The target is a DUF1488 domain-containing protein from Herbaspirillum.

Target sequence: MNASYPCLTAEGLFFELSCGGESLLFRLSPEALTLLSQRCTYAMDAFNLYRAHEALIHLTARIVALENKSLPHILLDRCHFEADAAIHRAASQRLPTLPS

Starting nanobody, numbered sequentially along its chain: EVQLVESGGGVVQPGGSLRLSCAASGFSISSYNLYWYRQAAGIERELIASINTGGESLYVDSVKGRFTISRDNSENTMYLQMNSLRAEDTGLYYCAARDSSVPYSRRSAKYWGQGTLVTVSS

Backbone model:
């Protein structure tokens, strides 16, 4: 039987995308799902969370795939999405610098 | 000193256009992948478009066909042409640069701009 995607497992949510004419398999780690859930005003199951953030997830997936295709799947982990929090912290640290 | 500086933000009517610039100084963008992020009030900054060193561009669906990212390595500048603007496009727009030799991850963007404000209101 062919796998039906998106598919939730203990290791995360698997999904497929066509990238440059090639169908690639991706995995959203549980840690990435947890981080994305913190951006929501209410709790969602993994499938609804995936749909709610689909544009960001797919754009991120395509960027990662352009740089490094891996087998059997391409991992999208917390670090791929955590950059938003780091960006916010960096912007806060741009207060006027003291004279040295 | 290394900087990315956004400009071109402003107030525009729905359906209008703006062109944002992201000028780099202190480094060459030629070996960097470049990104535009958008932050609406009350939510986290979101990646909306990217362009790699080879000029290949990617967009979120909500801006496809309306926004065009481009780069001019000779002017050391990246651009975002925004057409058919909508109220939901309102936010702070940030540019970012990641060394193309560094895998996309939490440390991938080395340089960030301070943001330029775009307001779409009637």

All structures and binding effects here are predicted by computation, not measured in a laboratory.

Does the binder's Tyr104Met variant show enhanced affinity over the starting design? No, predicted affinity is diminished. Tyr104, in the binder's CDR3 loop, rests against target Ile63 and His80 and makes a backbone hydrogen bond to target Glu67. With methionine, no reliable binding pose emerges. A flexible chain may fill this space less well than a broad ring.

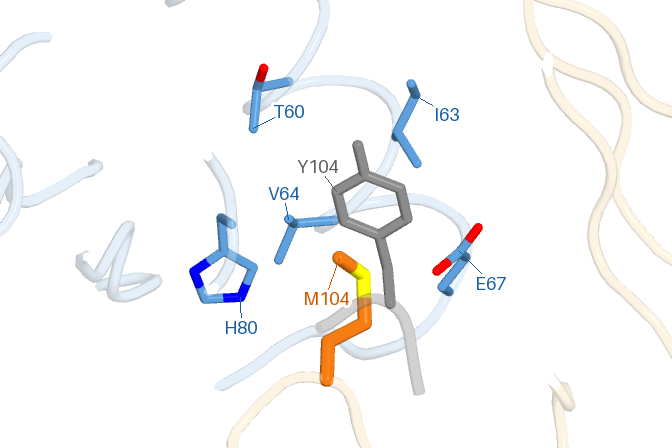
Tyr104Met near target Ile63, Glu67 and His80, with the old side chain gray, the new one orange and target residues blue. In every panel, a dashed line is a polar contact in that particular model; the description keeps to bonds found in a majority of the models.

Is Asn52Ile a favourable change for binding the target? It is predicted to be neutral. Asn52 in CDR2 only grazes target Leu66, whereas isoleucine packs against it, and the pose shifts. Pairing these hydrophobic side chains brings no clear gain, so the starting design remains the running best.

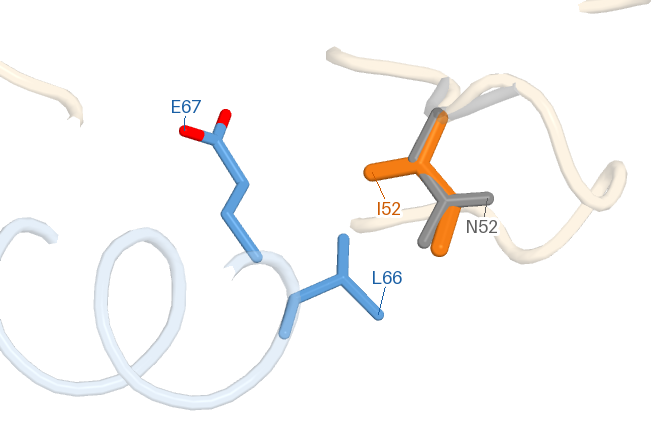
Asn52Ile beside target Leu66 and Glu67, with the old binder laid onto the new pose.

What does Arg98Trp + Tyr104His do to affinity for the target? It reduces predicted affinity. Arg98 in CDR3 forms a salt bridge with target Glu67, which neutral tryptophan cannot do, and histidine offers target Ile63 a smaller, more polar ring. The variant has no dependable pose, and either edit could be responsible.

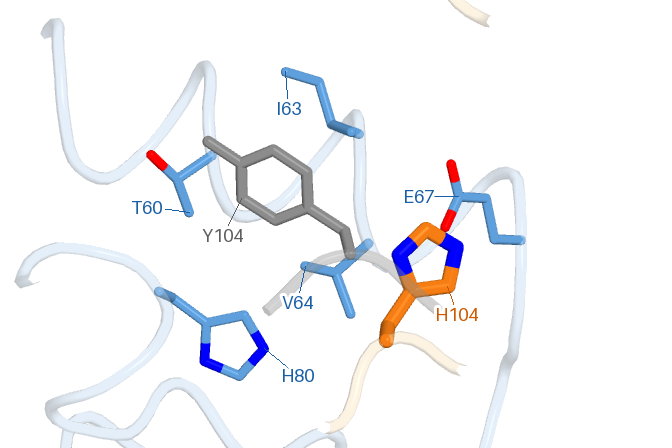
Tyr104His near target Ile63, Glu67 and His80, laid onto the earlier pose.

Does Glu56Met + Tyr104Thr + Ser105Ile affect how the binder binds? It seems to: modelled binding weakens. Before the edits, Glu56 in CDR2 brushes target Leu66, and Ser105 in CDR3 brushes target Cys79 and His80. Losing the more closely packed Tyr104 ring is a plausible cause, but the new contacts are too uncertain to tell.

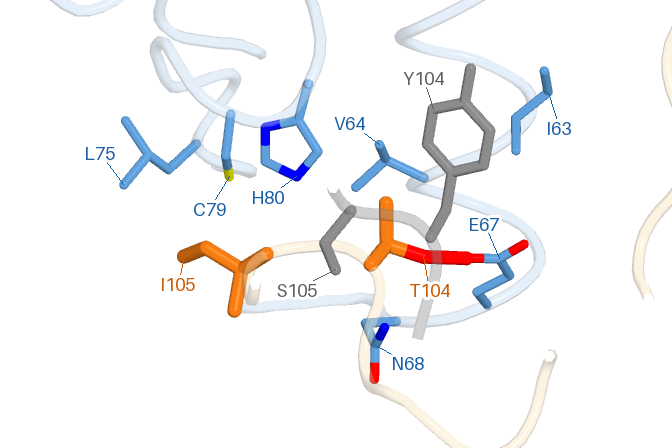
Tyr104Thr + Ser105Ile near target Ile63, Glu67, Cys79 and His80.

Which binds more tightly, the Asn33Arg + Ser105Pro + Arg106Gln variant or the running best? The running best is predicted to. Its CDR1 residue Asn33 hydrogen-bonds to target Glu67, while Arg106 in CDR3 lies against target Cys79 and pairs with its backbone. The variant cannot be placed reliably. Extra bulk at 33 or a reshaped CDR3 might disturb these bonds.

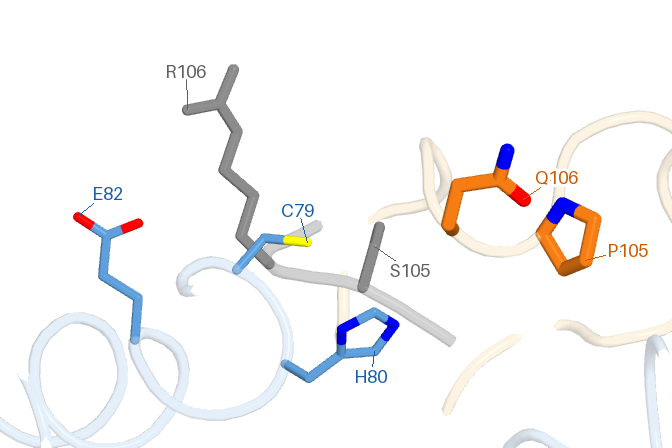
Ser105Pro + Arg106Gln near target Cys79, His80 and Glu82, laid onto the earlier pose.

Does Pro103Met + Arg106Tyr weaken binding? Yes, it is predicted to. Pro103 hardly reaches target Glu67, but its rigidity may help shape CDR3, and tyrosine at 106 may upset the fit against target Cys79. Without a trustworthy pose, both explanations remain guesses.

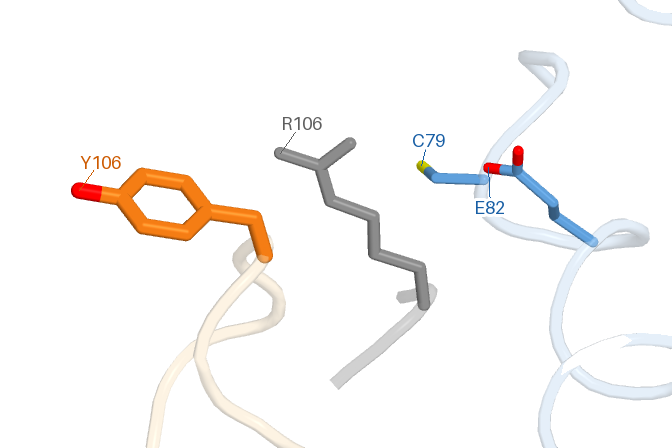
Arg106Tyr near target Cys79 and Glu82, laid onto the earlier pose.

Does the Arg107Ser variant show enhanced affinity over the running best? Yes, predicted affinity is enhanced. Arg107 in CDR3 has no lasting contact with the target. Serine lightly touches target Glu82 and Asp84, and the binder's Arg106 gains packing on target Ala83. Although the acidic neighbours might seem to invite arginine, a small side chain may let the loop settle closer. This variant becomes the running best.

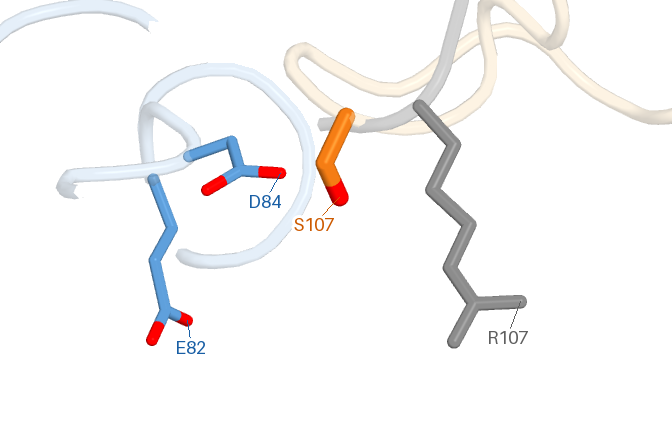
Arg107Ser beside target Glu82 and Asp84.

Is Tyr104Phe + Arg106His a favourable change? No, it is predicted to be strongly unfavourable. Phenylalanine keeps the ring that meets target Ile63 but drops the hydroxyl. Histidine replaces a long, charged side chain that lies along target Phe81, Glu82 and Ala83. No convincing pose remains to show which change matters.

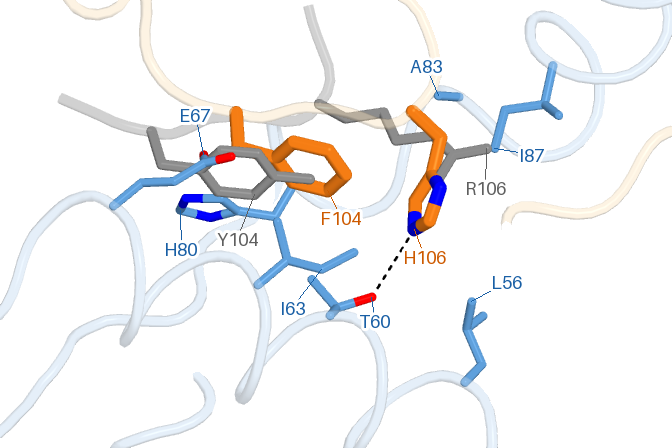
Tyr104Phe + Arg106His near target Thr60, Ile63, His80 and Ala83.

What does Tyr104Phe + Ser108Gly + Ala109Tyr do to affinity? It raises predicted affinity greatly. Phe104 keeps the packing on target Ile63 and the backbone bond to target Glu67, so neither needs the hydroxyl. CDR3 positions 108 and 109 make no steady contact before or after. The binder's Arg106, however, trades packing on target Glu82 and Ala83 for packing on His80 and hydrogen bonds to Thr60 and the His80 backbone. The loop may be rearranging, though no single edit can take the credit. All three carry forward.

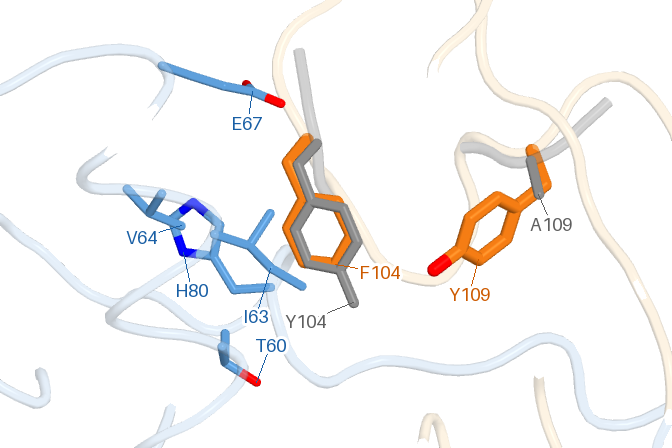
Tyr104Phe + Ala109Tyr, with target Thr60, Ile63, Glu67 and His80.

Does Phe104His affect how the binder binds? It seems to: computed binding weakens sharply. Phenylalanine sits against target Ile63, while the histidine variant finds no reliable pose. This lone edit suggests that the site prefers a large hydrophobic ring to a smaller polar one.

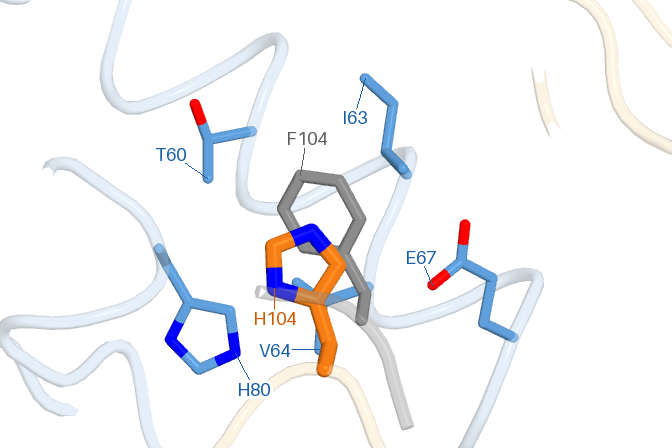
Phe104His near target Ile63, Val64, Glu67 and His80.

Which binds more tightly, the Arg98Asn variant or the running best? The running best, by a wide predicted margin. Short, neutral asparagine loses the salt bridge to target Glu67, and the binder's Phe104 loses its backbone bond to the same residue. Binder Asn33 and Tyr35 gain hydrogen bonds to that glutamate, but these apparently do not make up the loss.

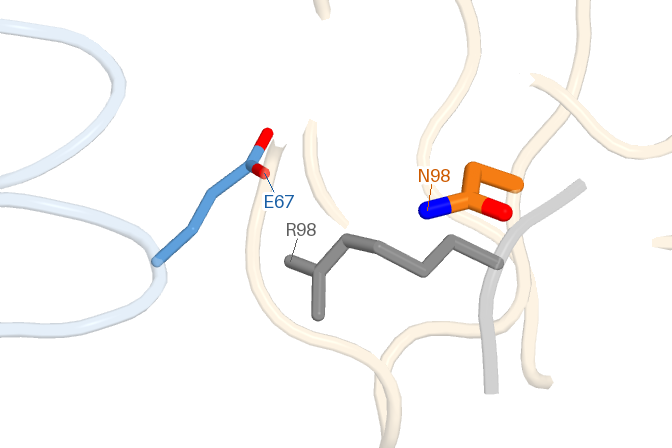
Arg98Asn beside target Glu67.

Does Ser105Leu + Arg106Asn weaken binding? Yes, predicted binding is much weaker. Leucine keeps serine's contact with target Cys79 and adds His80. Asparagine, though, only skims target Cys79, giving up arginine's hydrogen bonds to target Thr60, Cys79 and His80 and its packing on His80 and Phe81. That lost network probably outweighs the added packing.

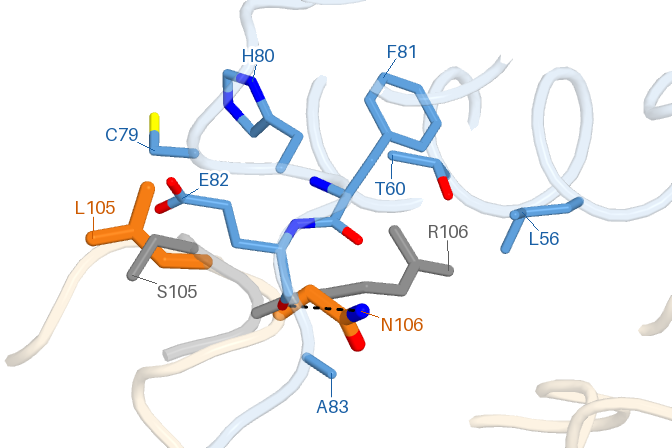
Ser105Leu + Arg106Asn near target Thr60, Cys79, His80 and Phe81.

Does the Pro103Lys variant show enhanced affinity over the running best? No, predicted affinity is greatly diminished. Lysine, like proline, only grazes target Glu67 and forms no salt bridge. Elsewhere, binder framework Leu92 loses touch with target Leu95. The contacts explain little here, and proline may matter mainly for loop shape.

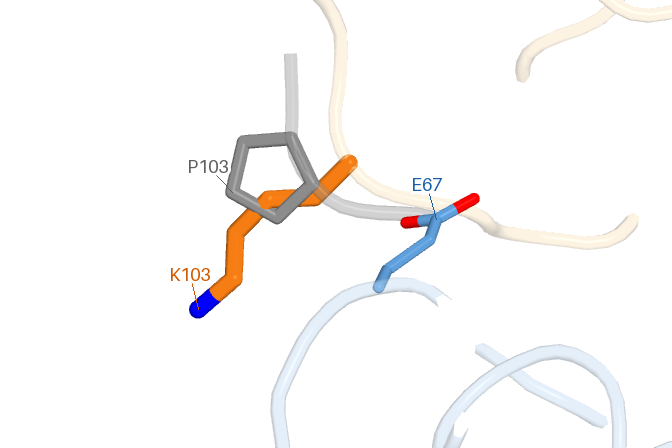
Pro103Lys beside target Glu67.

Is Glu56Gly + Ser105Ile + Arg106Ser a favourable change? No, it is computed to be highly unfavourable. Glycine removes the side chain resting on target Leu66, isoleucine adds bulk by target Cys79, and serine lacks arginine's reach toward target Thr60. Any of these could contribute, as the variant's pose is unresolved.

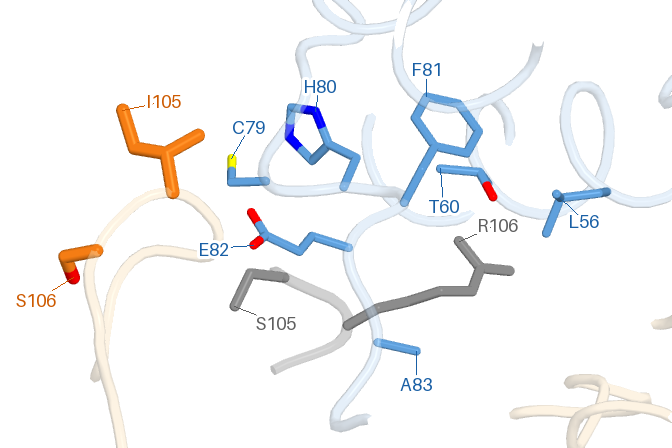
Ser105Ile + Arg106Ser near target Thr60, Cys79 and His80, laid onto the earlier pose.

What does Phe104Tyr + Ser107Arg do to affinity? It reduces predicted affinity steeply. Tyrosine keeps phenylalanine's contacts. Arginine gains a salt bridge with target Glu82 and packs against it and Asp84, but loses the backbone pairing that Ser107 now has with that glutamate. The pose shifts, and binder Arg106 loses its hydrogen bonds to target Thr60 and His80. The new salt bridge seems to come at the expense of the loop's fit.

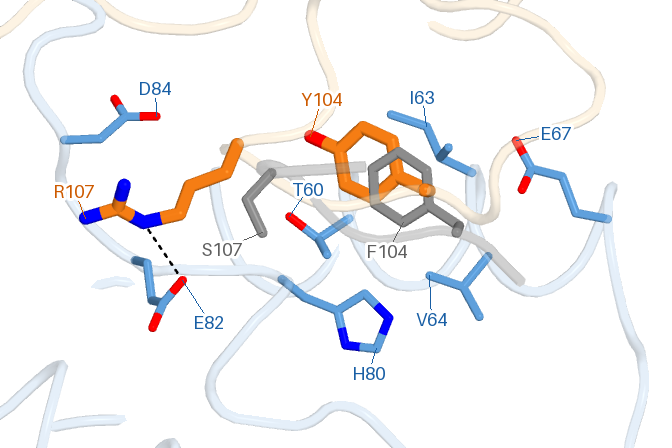
Phe104Tyr + Ser107Arg near target Ile63, Glu67, Glu82 and Asp84.

Does Phe104Tyr + Arg106Pro affect how the binder binds? It seems to: predicted binding improves. Tyr104 retains the existing contacts and adds packing on target Thr60. Proline gives up arginine's hydrogen bonds but lies along target His80, Phe81, Glu82 and Ala83. Binder framework residues Tyr37, Arg45 and Val60 gain contacts with target Ile87, Ala86 and Leu59, respectively. Proline may hold the loop in a complementary shape, although its effect is not separated from tyrosine's. Both edits join the running best.

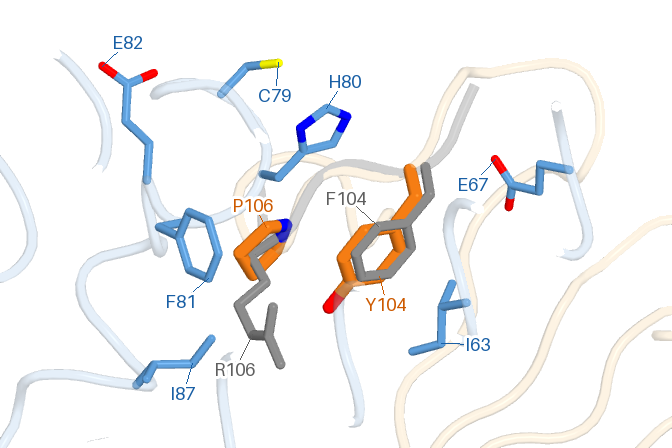
Phe104Tyr + Arg106Pro near target Ile63, His80, Phe81 and Glu82.

Which binds more tightly, the Leu58Asp + Ser107Arg + Tyr109Thr variant or the running best? The running best is expected to bind far more tightly. Its CDR2 residue Leu58 nestles against target Arg62, Ile63 and Leu66, Ser107 pairs with the target Glu82 backbone, and Tyr109 brushes target Asp84 and Ile87. The variant has no credible pose. A charge on the largely hydrophobic helix patch may be costly, as may the return of arginine at 107.

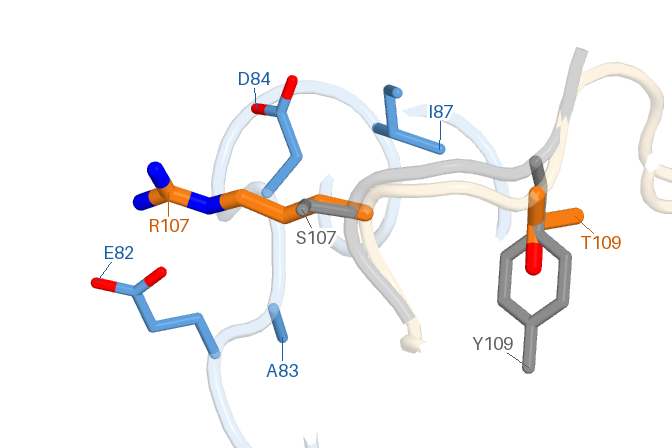
Ser107Arg + Tyr109Thr near target Glu82, Asp84 and Ile87.

Does Ser57Ala + Pro106Asp + Ser107Arg weaken binding? Yes, modelled binding is far weaker. CDR2 position 57 has no steady contact either way. The pose shifts, and Asp106 forms a salt bridge with target Arg39 in place of proline's packing from target His80 to Ala83. Arg107 merely brushes target Ala83, and the backbone bond to Glu82 is gone. Again, a charge pair appears to be a poor exchange for close loop contact.

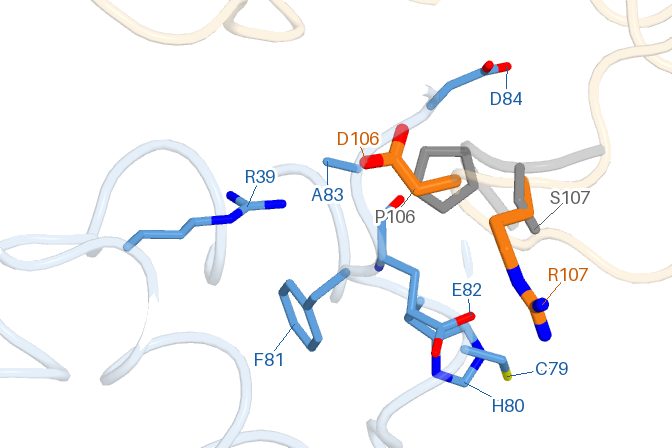
Pro106Asp + Ser107Arg near target Arg39, His80, Glu82 and Ala83.

Does the Leu58Phe + Pro106Ala variant show enhanced affinity over the running best? No, predicted affinity is much diminished. Phenylalanine may be too bulky for leucine's place against target Arg62, Ile63 and Leu66, while alanine offers less rigidity and surface along target His80 to Ala83. With no dependable pose, the cause stays open.

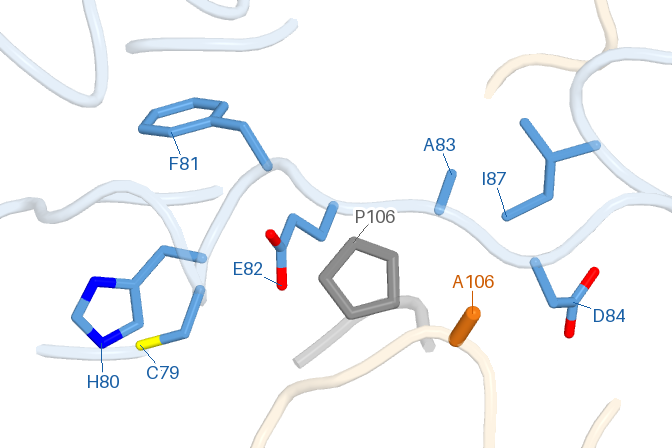
Pro106Ala near target His80, Phe81, Glu82 and Ala83, laid onto the earlier pose.

The best design overall carries Arg106Pro + Arg107Ser + Ser108Gly + Ala109Tyr, with position 104 back at its original tyrosine. It is predicted to bind far better than the start, and its interface is modelled with confidence.

Final sequence: EVQLVESGGGVVQPGGSLRLSCAASGFSISSYNLYWYRQAAGIERELIASINTGGESLYVDSVKGRFTISRDNSENTMYLQMNSLRAEDTGLYYCAARDSSVPYSPSGYKYWGQGTLVTVSS

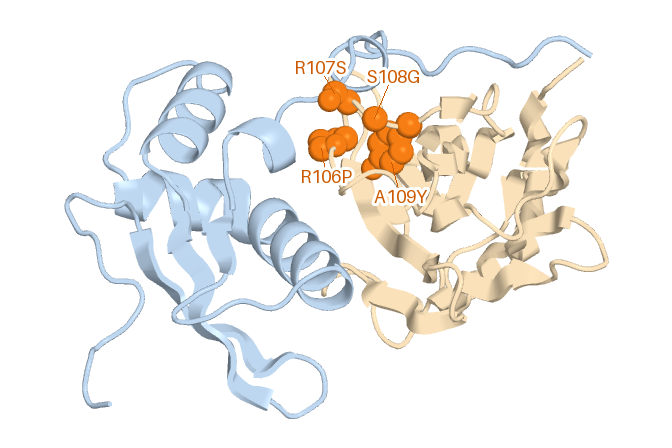
The final complex, with the target pale blue, the binder pale orange and side chains that differ from the start as orange spheres.

The predictions favour a binder that grips both the target helix around Ile63 and the stretch from Cys79 to Ala83. Against the helix, they favour arginine at binder position 98 to pair with target Glu67, tyrosine or phenylalanine at 104 to cover target Ile63, and leucine at 58, although that position changes only alongside others. Along the second stretch, they favour proline at 106 together with Tyr104, or otherwise a well-bonded arginine, followed by a small serine at 107 whose backbone pairs with target Glu82. Binder Pro103, Gly108 and Tyr109 are worth keeping despite little direct contact, though the last two have no separately established benefit. The framework completes the interface, notably through binder Tyr37, Arg45 and Trp112 around target Ile87.

The predictions discourage removing the charge at binder position 98, replacing Pro103, putting histidine or a nonaromatic residue at 104, and restoring arginine at 107. Against this target, they favour preserving the close fit of CDR3 over adding a salt bridge that disturbs it.